Designing a nanobody against a TPR repeat-containing protein from Nitratireductor pacificus

Target sequence: MMHEELKPTEQAAFDRANRGIELGVDAKHAQSLEEWRAATEIVGSGDVREDLAQWVKSGYGAALYDTGAYAEAIEIALETLQWSEAQRSVLSLLTVARSQLALGYTDAAKPYLQKIHERIGADIYEQFEDDKHATIRSAL

Starting nanobody, numbered sequentially along the chain: QVQLVESGGGLVQAGGSLRLSCAASGFDDGDGLIYWYRQAPGKEREWVAAISELFGKTEYADSVKGRFTISRDNAKNTVYLQMNSLKPEDTAVYYCYVYNGLHYWGQGTQVTVSA

Predicted complex (target, then binder):
Amino acid sequence: MMHEELKPTEQAAFDRANRGIELGVDAKHAQSLEEWRAATEIVGSGDVREDLAQWVKSGYGAALYDTGAYAEAIEIALETLQWSEAQRSVLSLLTVARSQLALGYTDAAKPYLQKIHERIGADIYEQFEDDKHATIRSAL
Amino acid sequence: QVQLVESGGGLVQAGGSLRLSCAASGFDDGDGLIYWYRQAPGKEREWVAAISELFGKTEYADSVKGRFTISRDNAKNTVYLQMNSLKPEDTAVYYCYVYNGLHYWGQGTQVTVSA
């Protein structure tokens, strides 16, 4: 039976990322970020599947956003943007857009907001606080 | 719009089995990670099981390993949780949760396991 199993290092990174998601769901963002950082360090050591490395880094970017580390979140999310879009995920787009809006970079956020809207339509408004909705409407 | 619809909950005696379903609709066919969570009265919500088609992985909380099986029918965009050897400690509201960069929750289905 042909079956692609994760190597021990890949499994470790995947397990840390899953804990990061669990902690993030519970709004324990500082703890979540530590799990995502650990997963990112593991995949950054090399000799891991590229899809896993990209997925871990895309989640790490979102975790940086959740703690208010907006500039670093943008940097990481831009590195994973192309892969995330190929997986038809809005995660990296959302991380960039949210972080840019939090920093006041409304013009820079516009193309990302437009791409998110193309993918999820009106559901975009549920992904931002109410005080961003007028800005989003203007960008679209 | 994204919609997650759980079904299959109910009342069952200890040692029994249930199969929960989560039908997903309204989001991009891009693969996301799909989870089952549960929340017992007076307790924090806890992760139960996860499935990722992208990485070919299923994962389980230690408390359910060997008893619960998560699976996915991609043609129906439906995820199942087969729960065997149920214990009163498994009594909870079970939630389907999808992570694809966004957080989507179902409304939950009650599972009650009587002694």

All structures and binding effects described here were computed, and none was measured.

1. The swap L33->F, in CDR1 of the binder, was predicted to be neutral. The original leucine only grazed target N18, I21 and W55, whereas the phenylalanine lay against target F14 and W55. An aromatic ring is a natural partner for two other aromatic side chains, but the closer fit brought no advantage here. The starting design remained the baseline.

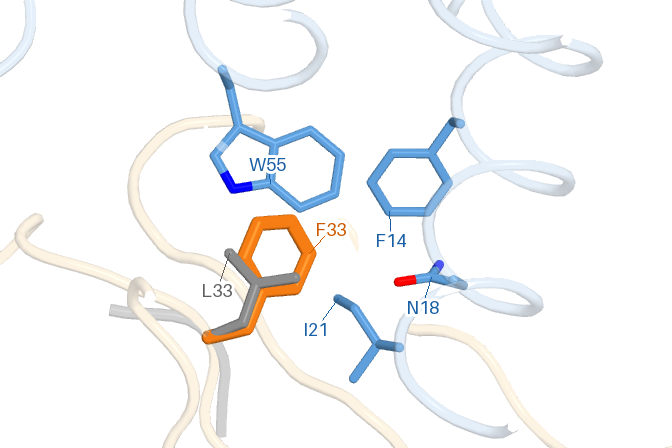
The L33->F swap near target F14, N18, I21 and W55, with the old side chain in gray, the new one in orange and the target's residues in blue. The close-ups each come from a single predicted structure, whose polar contacts are dashed; the discussion ignores those that don't recur across predictions.

2. A charged residue at the same position, L33->R, was also predicted to be neutral. Arginine has a long hydrocarbon stem and a polar tip, and in this mutant it both rested against target F14 and W55 and formed a hydrogen bond to target N18. Elsewhere, binder Q1 gained a hydrogen bond to target D123. The cost of taking a charged group out of water may have offset these gains, and the leucine was kept.

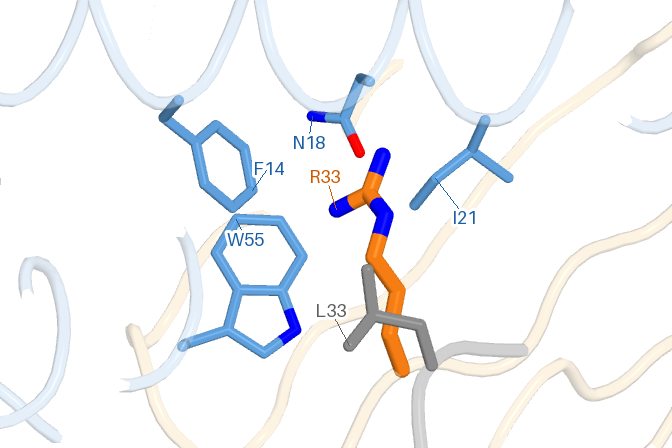
The L33->R swap, shown with target F14, N18, I21 and W55.

3. For D28->N, also in CDR1, the prediction was neutral. The aspartate had formed a salt bridge with R88, in a loop of the target. Asparagine, similar in shape but uncharged, instead lay against R88 and made a hydrogen bond to its backbone. Binder Q1 also came into contact with target D123, and binder D31 gained a hydrogen bond to target S89. The salt bridge thus appeared replaceable, although the baseline kept it.

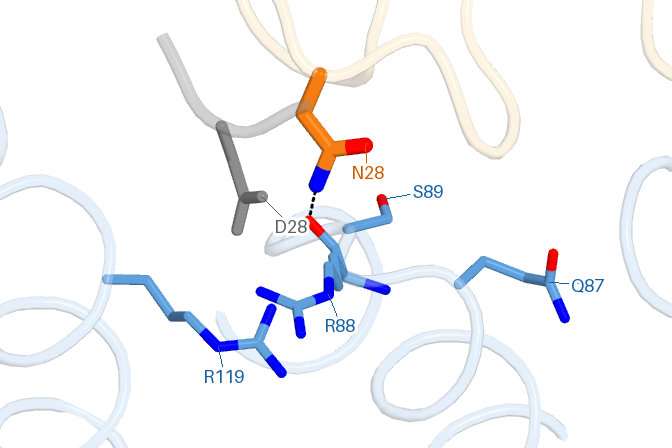
The D28->N swap beside target Q87, R88, S89 and R119.

4. The mutant L33->I was predicted to be neutral. Isoleucine is the same size as leucine but branches closer to the backbone, and it settled against target F14 and W55 where leucine had made only glancing contact. As with phenylalanine and arginine, reaching this aromatic pair was not enough to improve the design, and the baseline was unchanged.

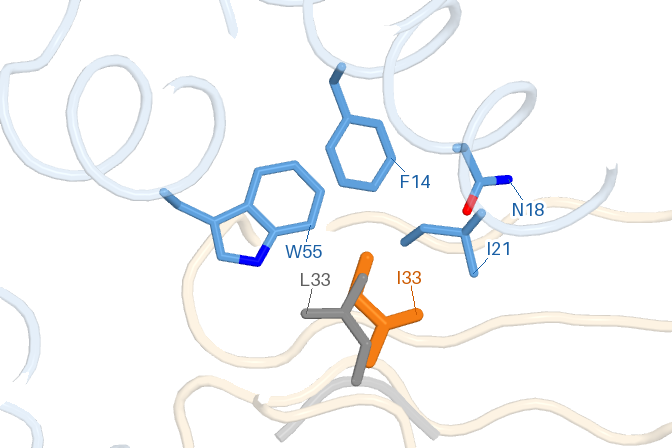
The L33->I swap, shown with target F14, N18, I21 and W55.

5. In CDR3, Y99->V was predicted to have a neutral effect. The tyrosine had rested on I21, in a helix of the target, and the much shorter valine hardly reached that residue. Losing a hydrophobic contact often carries a cost, so the result suggested that the tyrosine contributed little in the starting design. The swap was not adopted.

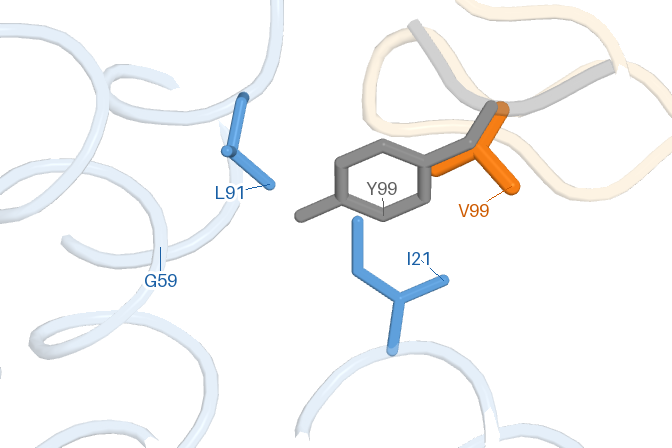
The Y99->V swap near target I21, G59 and L91.

6. Shortening a CDR2 side chain with L54->V was predicted to be neutral. The leucine had made a backbone hydrogen bond to target R49 and a nonpolar contact with target W83. Valine preserved the hydrogen bond, which needs no particular side chain, but lost the contact with the tryptophan. That contact seemed to matter little, and the baseline retained L54.

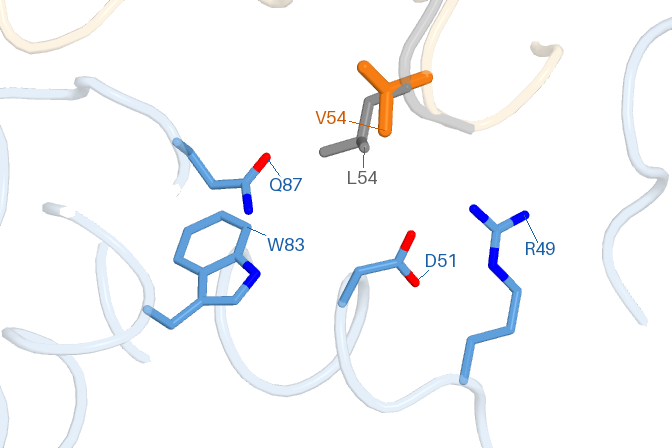
The L54->V swap among target R49, D51, W83 and Q87.

7. The neighboring swap F55->D was predicted to be strongly deleterious. In the baseline, this CDR2 phenylalanine nestled among target F14, D51, L52 and W55, a largely hydrophobic group. The mutant could not be placed reliably on the target, so its own contacts were unknown. Aspartate removed the ring and would have put a negative charge near both nonpolar side chains and target D51, which plausibly explained the loss. It was discarded.

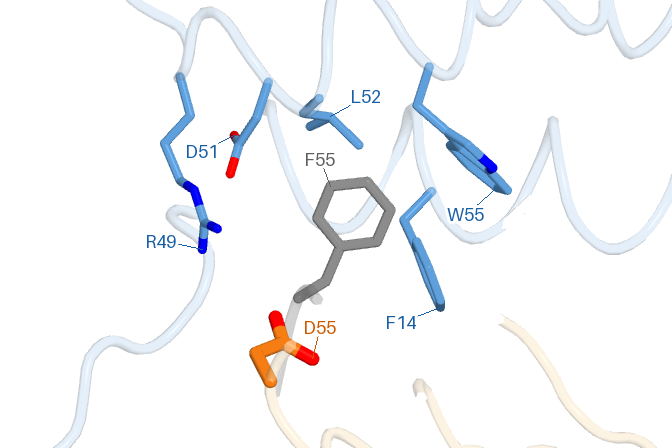
The F55->D mutant laid onto the baseline's pose, with target F14, R49, D51, L52 and W55.

8. With F55->Y, the predicted effect was deleterious, though less severe than with aspartate. Tyrosine kept the aromatic ring and added only a hydroxyl group, yet the position of the binder on the target again became uncertain. The site formed by target F14, D51, L52 and W55 may have had no room or no suitable partner for that polar group. Phenylalanine stayed in the baseline.

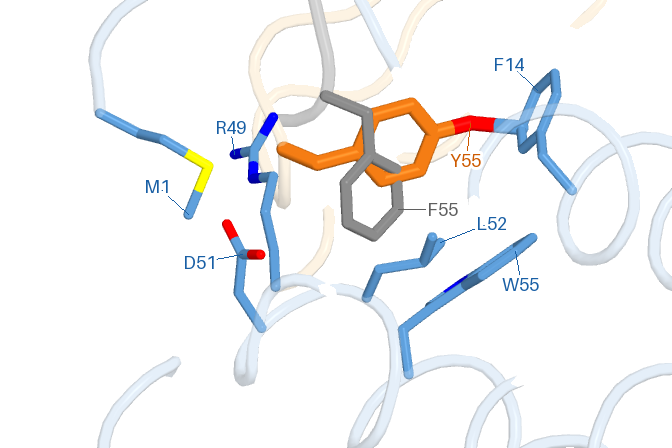
The F55->Y swap, shown with target M1, F14, R49, D51, L52 and W55.

9. The mutant F55->Q was predicted to be strongly deleterious and was set aside. It, too, gave no dependable model of the complex. Because glutamine is uncharged, charge repulsion could not be the whole explanation at this position. Taken together, the replacements suggested that the pocket around target F14, L52 and W55 favored a nonpolar ring: adding a polar group hurt, and exchanging the ring for a polar side chain hurt more.

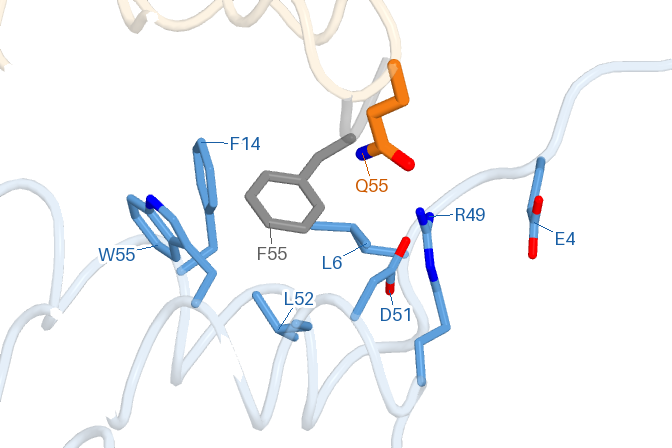
The F55->Q mutant laid onto the baseline's pose, with target E4, L6, F14, R49, D51, L52 and W55.

10. Back in CDR1, Y35->W was predicted to be neutral. The tyrosine had formed a hydrogen bond to target N18 while lying against target I21. Tryptophan lost the hydrogen bond, kept the contact with I21 and extended to target E22. A polar interaction was thus traded for a broader contact along the helix, apparently an even exchange, and Y35 remained.

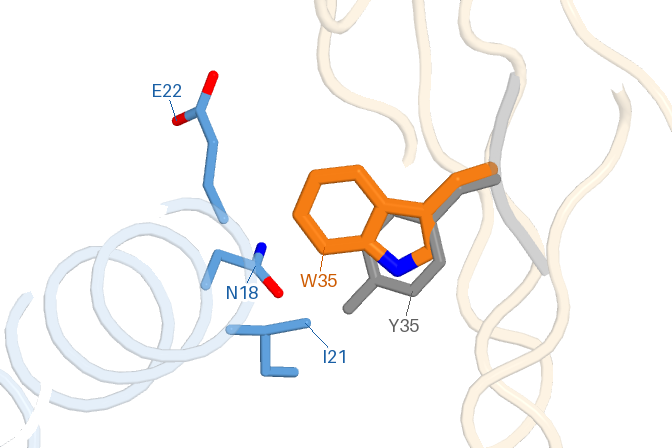
The Y35->W swap next to target N18, I21 and E22.

11. The prediction for D28->T was neutral. Threonine, short and uncharged, gave up the salt bridge and only brushed target R88, while the backbone of binder G30 gained a hydrogen bond to the backbone of target Q87. Like the asparagine mutant, this suggested that the loop could do without the charge pair, perhaps because other polar contacts took its place. The baseline kept its aspartate.

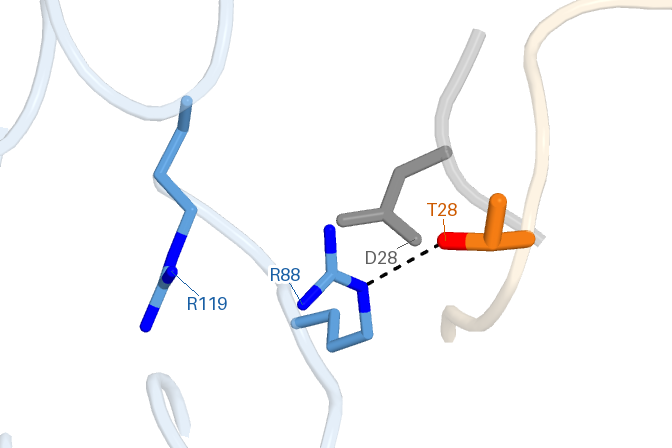
The D28->T swap near target R88 and R119.

12. Adding a side chain in CDR1 with G30->D was predicted to be neutral. Both the glycine and the aspartate made only marginal contact with target Q87, and the new carboxylate formed no salt bridge with nearby target R88. The position probably lay at the rim of the interface, where a charge could remain in water. The starting design was still the baseline.

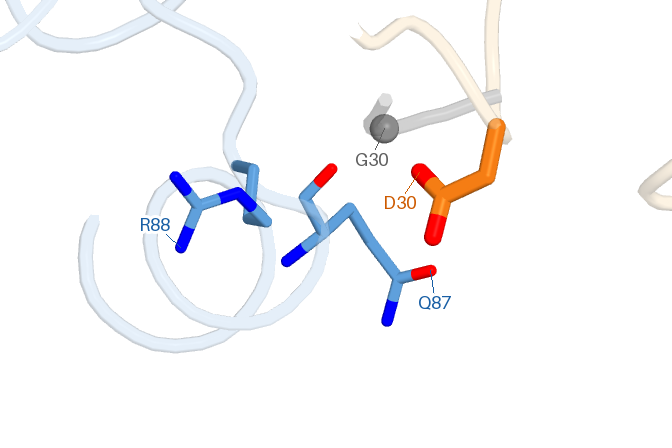
The G30->D swap beside target Q87 and R88.

13. Removing a side chain in CDR3 with N100->G was predicted to be beneficial. The asparagine had made a backbone hydrogen bond to target S89, whereas the glycine only skimmed target S89, V90 and L91. The contacts at this position did not explain the gain. Glycine can adopt backbone angles that are difficult for other residues, so one possibility was that it let CDR3 settle more comfortably. This mutant became the new baseline.

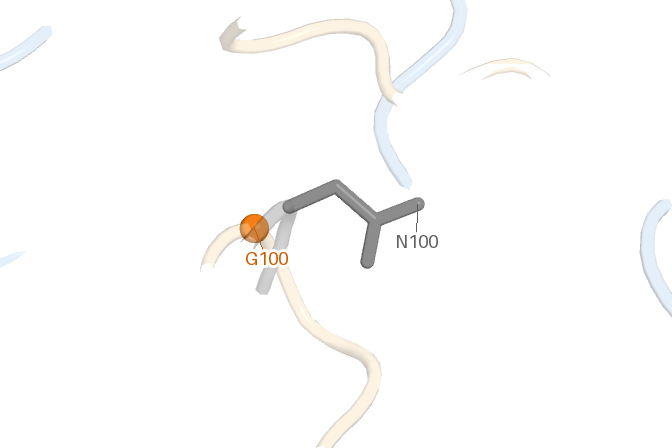
The N100->G swap, with no target residue close enough to be drawn.

14. On that baseline, Y99->W was predicted to be beneficial. With glycine next to it, the tyrosine already touched target W36, W55 and L91 as well as I21. Tryptophan kept all of these and also reached target G59, and binder D31 gained a backbone hydrogen bond to target W55. The larger ring system probably filled this hydrophobic hollow more completely, using the space left by a target glycine. The earlier valine swap had been made before the position was so well surrounded, which may have been why it cost nothing. W99 joined G100 in the baseline.

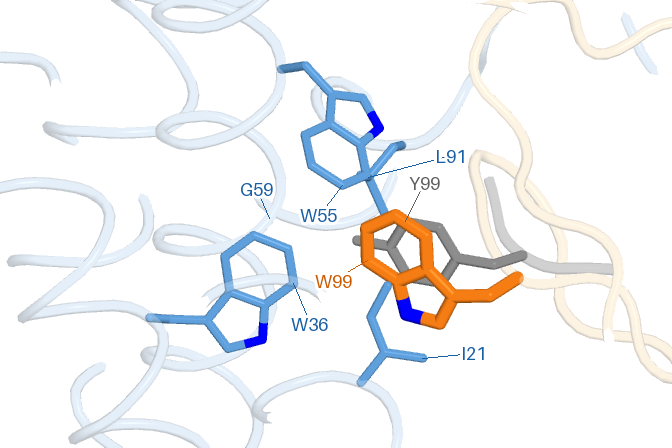
The Y99->W swap among target I21, W36, W55, G59 and L91.

15. The swap L33->V, added to G100 and W99, was predicted to be beneficial and was kept. Leucine lay against target W55 in this baseline, and valine did the same, while binder D31 gained a contact with target W83. The smaller side chain may have allowed CDR1 to sit closer without giving up its hold on W55. Since the other replacements at position 33 had been made in the starting design, it was unclear whether the benefit came from valine alone or depended on the altered CDR3.

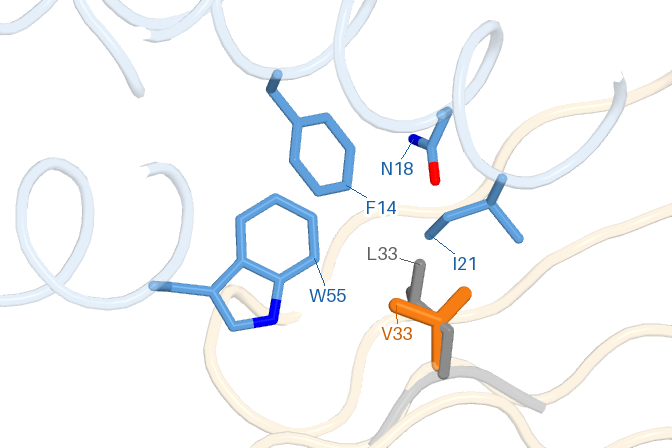
The L33->V swap, shown with target F14, N18, I21 and W55.

The best design overall carried L33->V/Y99->W/N100->G. It was predicted to be a large improvement on the starting nanobody, and its interface was modelled with confidence.

Final sequence: QVQLVESGGGLVQAGGSLRLSCAASGFDDGDGVIYWYRQAPGKEREWVAAISELFGKTEYADSVKGRFTISRDNAKNTVYLQMNSLKPEDTAVYYCYVWGGLHYWGQGTQVTVSA

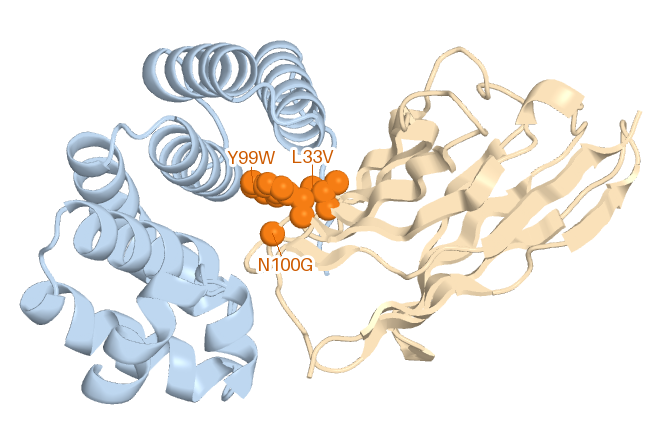
The whole final complex, with the target in pale blue, the binder in pale orange and the side chains that differ from the start as orange spheres.

For this target, the predictions favored a hydrophobic center built around target W55. At binder position 55, they favored phenylalanine against target F14, D51, L52 and W55. At position 99, they favored tryptophan against target I21, W36, W55, G59 and L91, with glycine beside it at position 100. In that setting, a small nonpolar valine was preferred to leucine at position 33.

Around this center, binder Y35, D28 and L54 met target N18, R88 and W83, respectively, and each had tolerated substitution in the starting design. The final model also placed binder Y37, Y97 and W105 on target V25, L102 against target V90, I120 and Q127, and K57 and E59 in hydrogen bonds with target Q11, although none of these positions was varied. Above all, the predictions argued against polar or charged groups at binder position 55, even a single added hydroxyl. They also gave no reason to add bulk at positions 33 or 35, or a negative charge at position 30.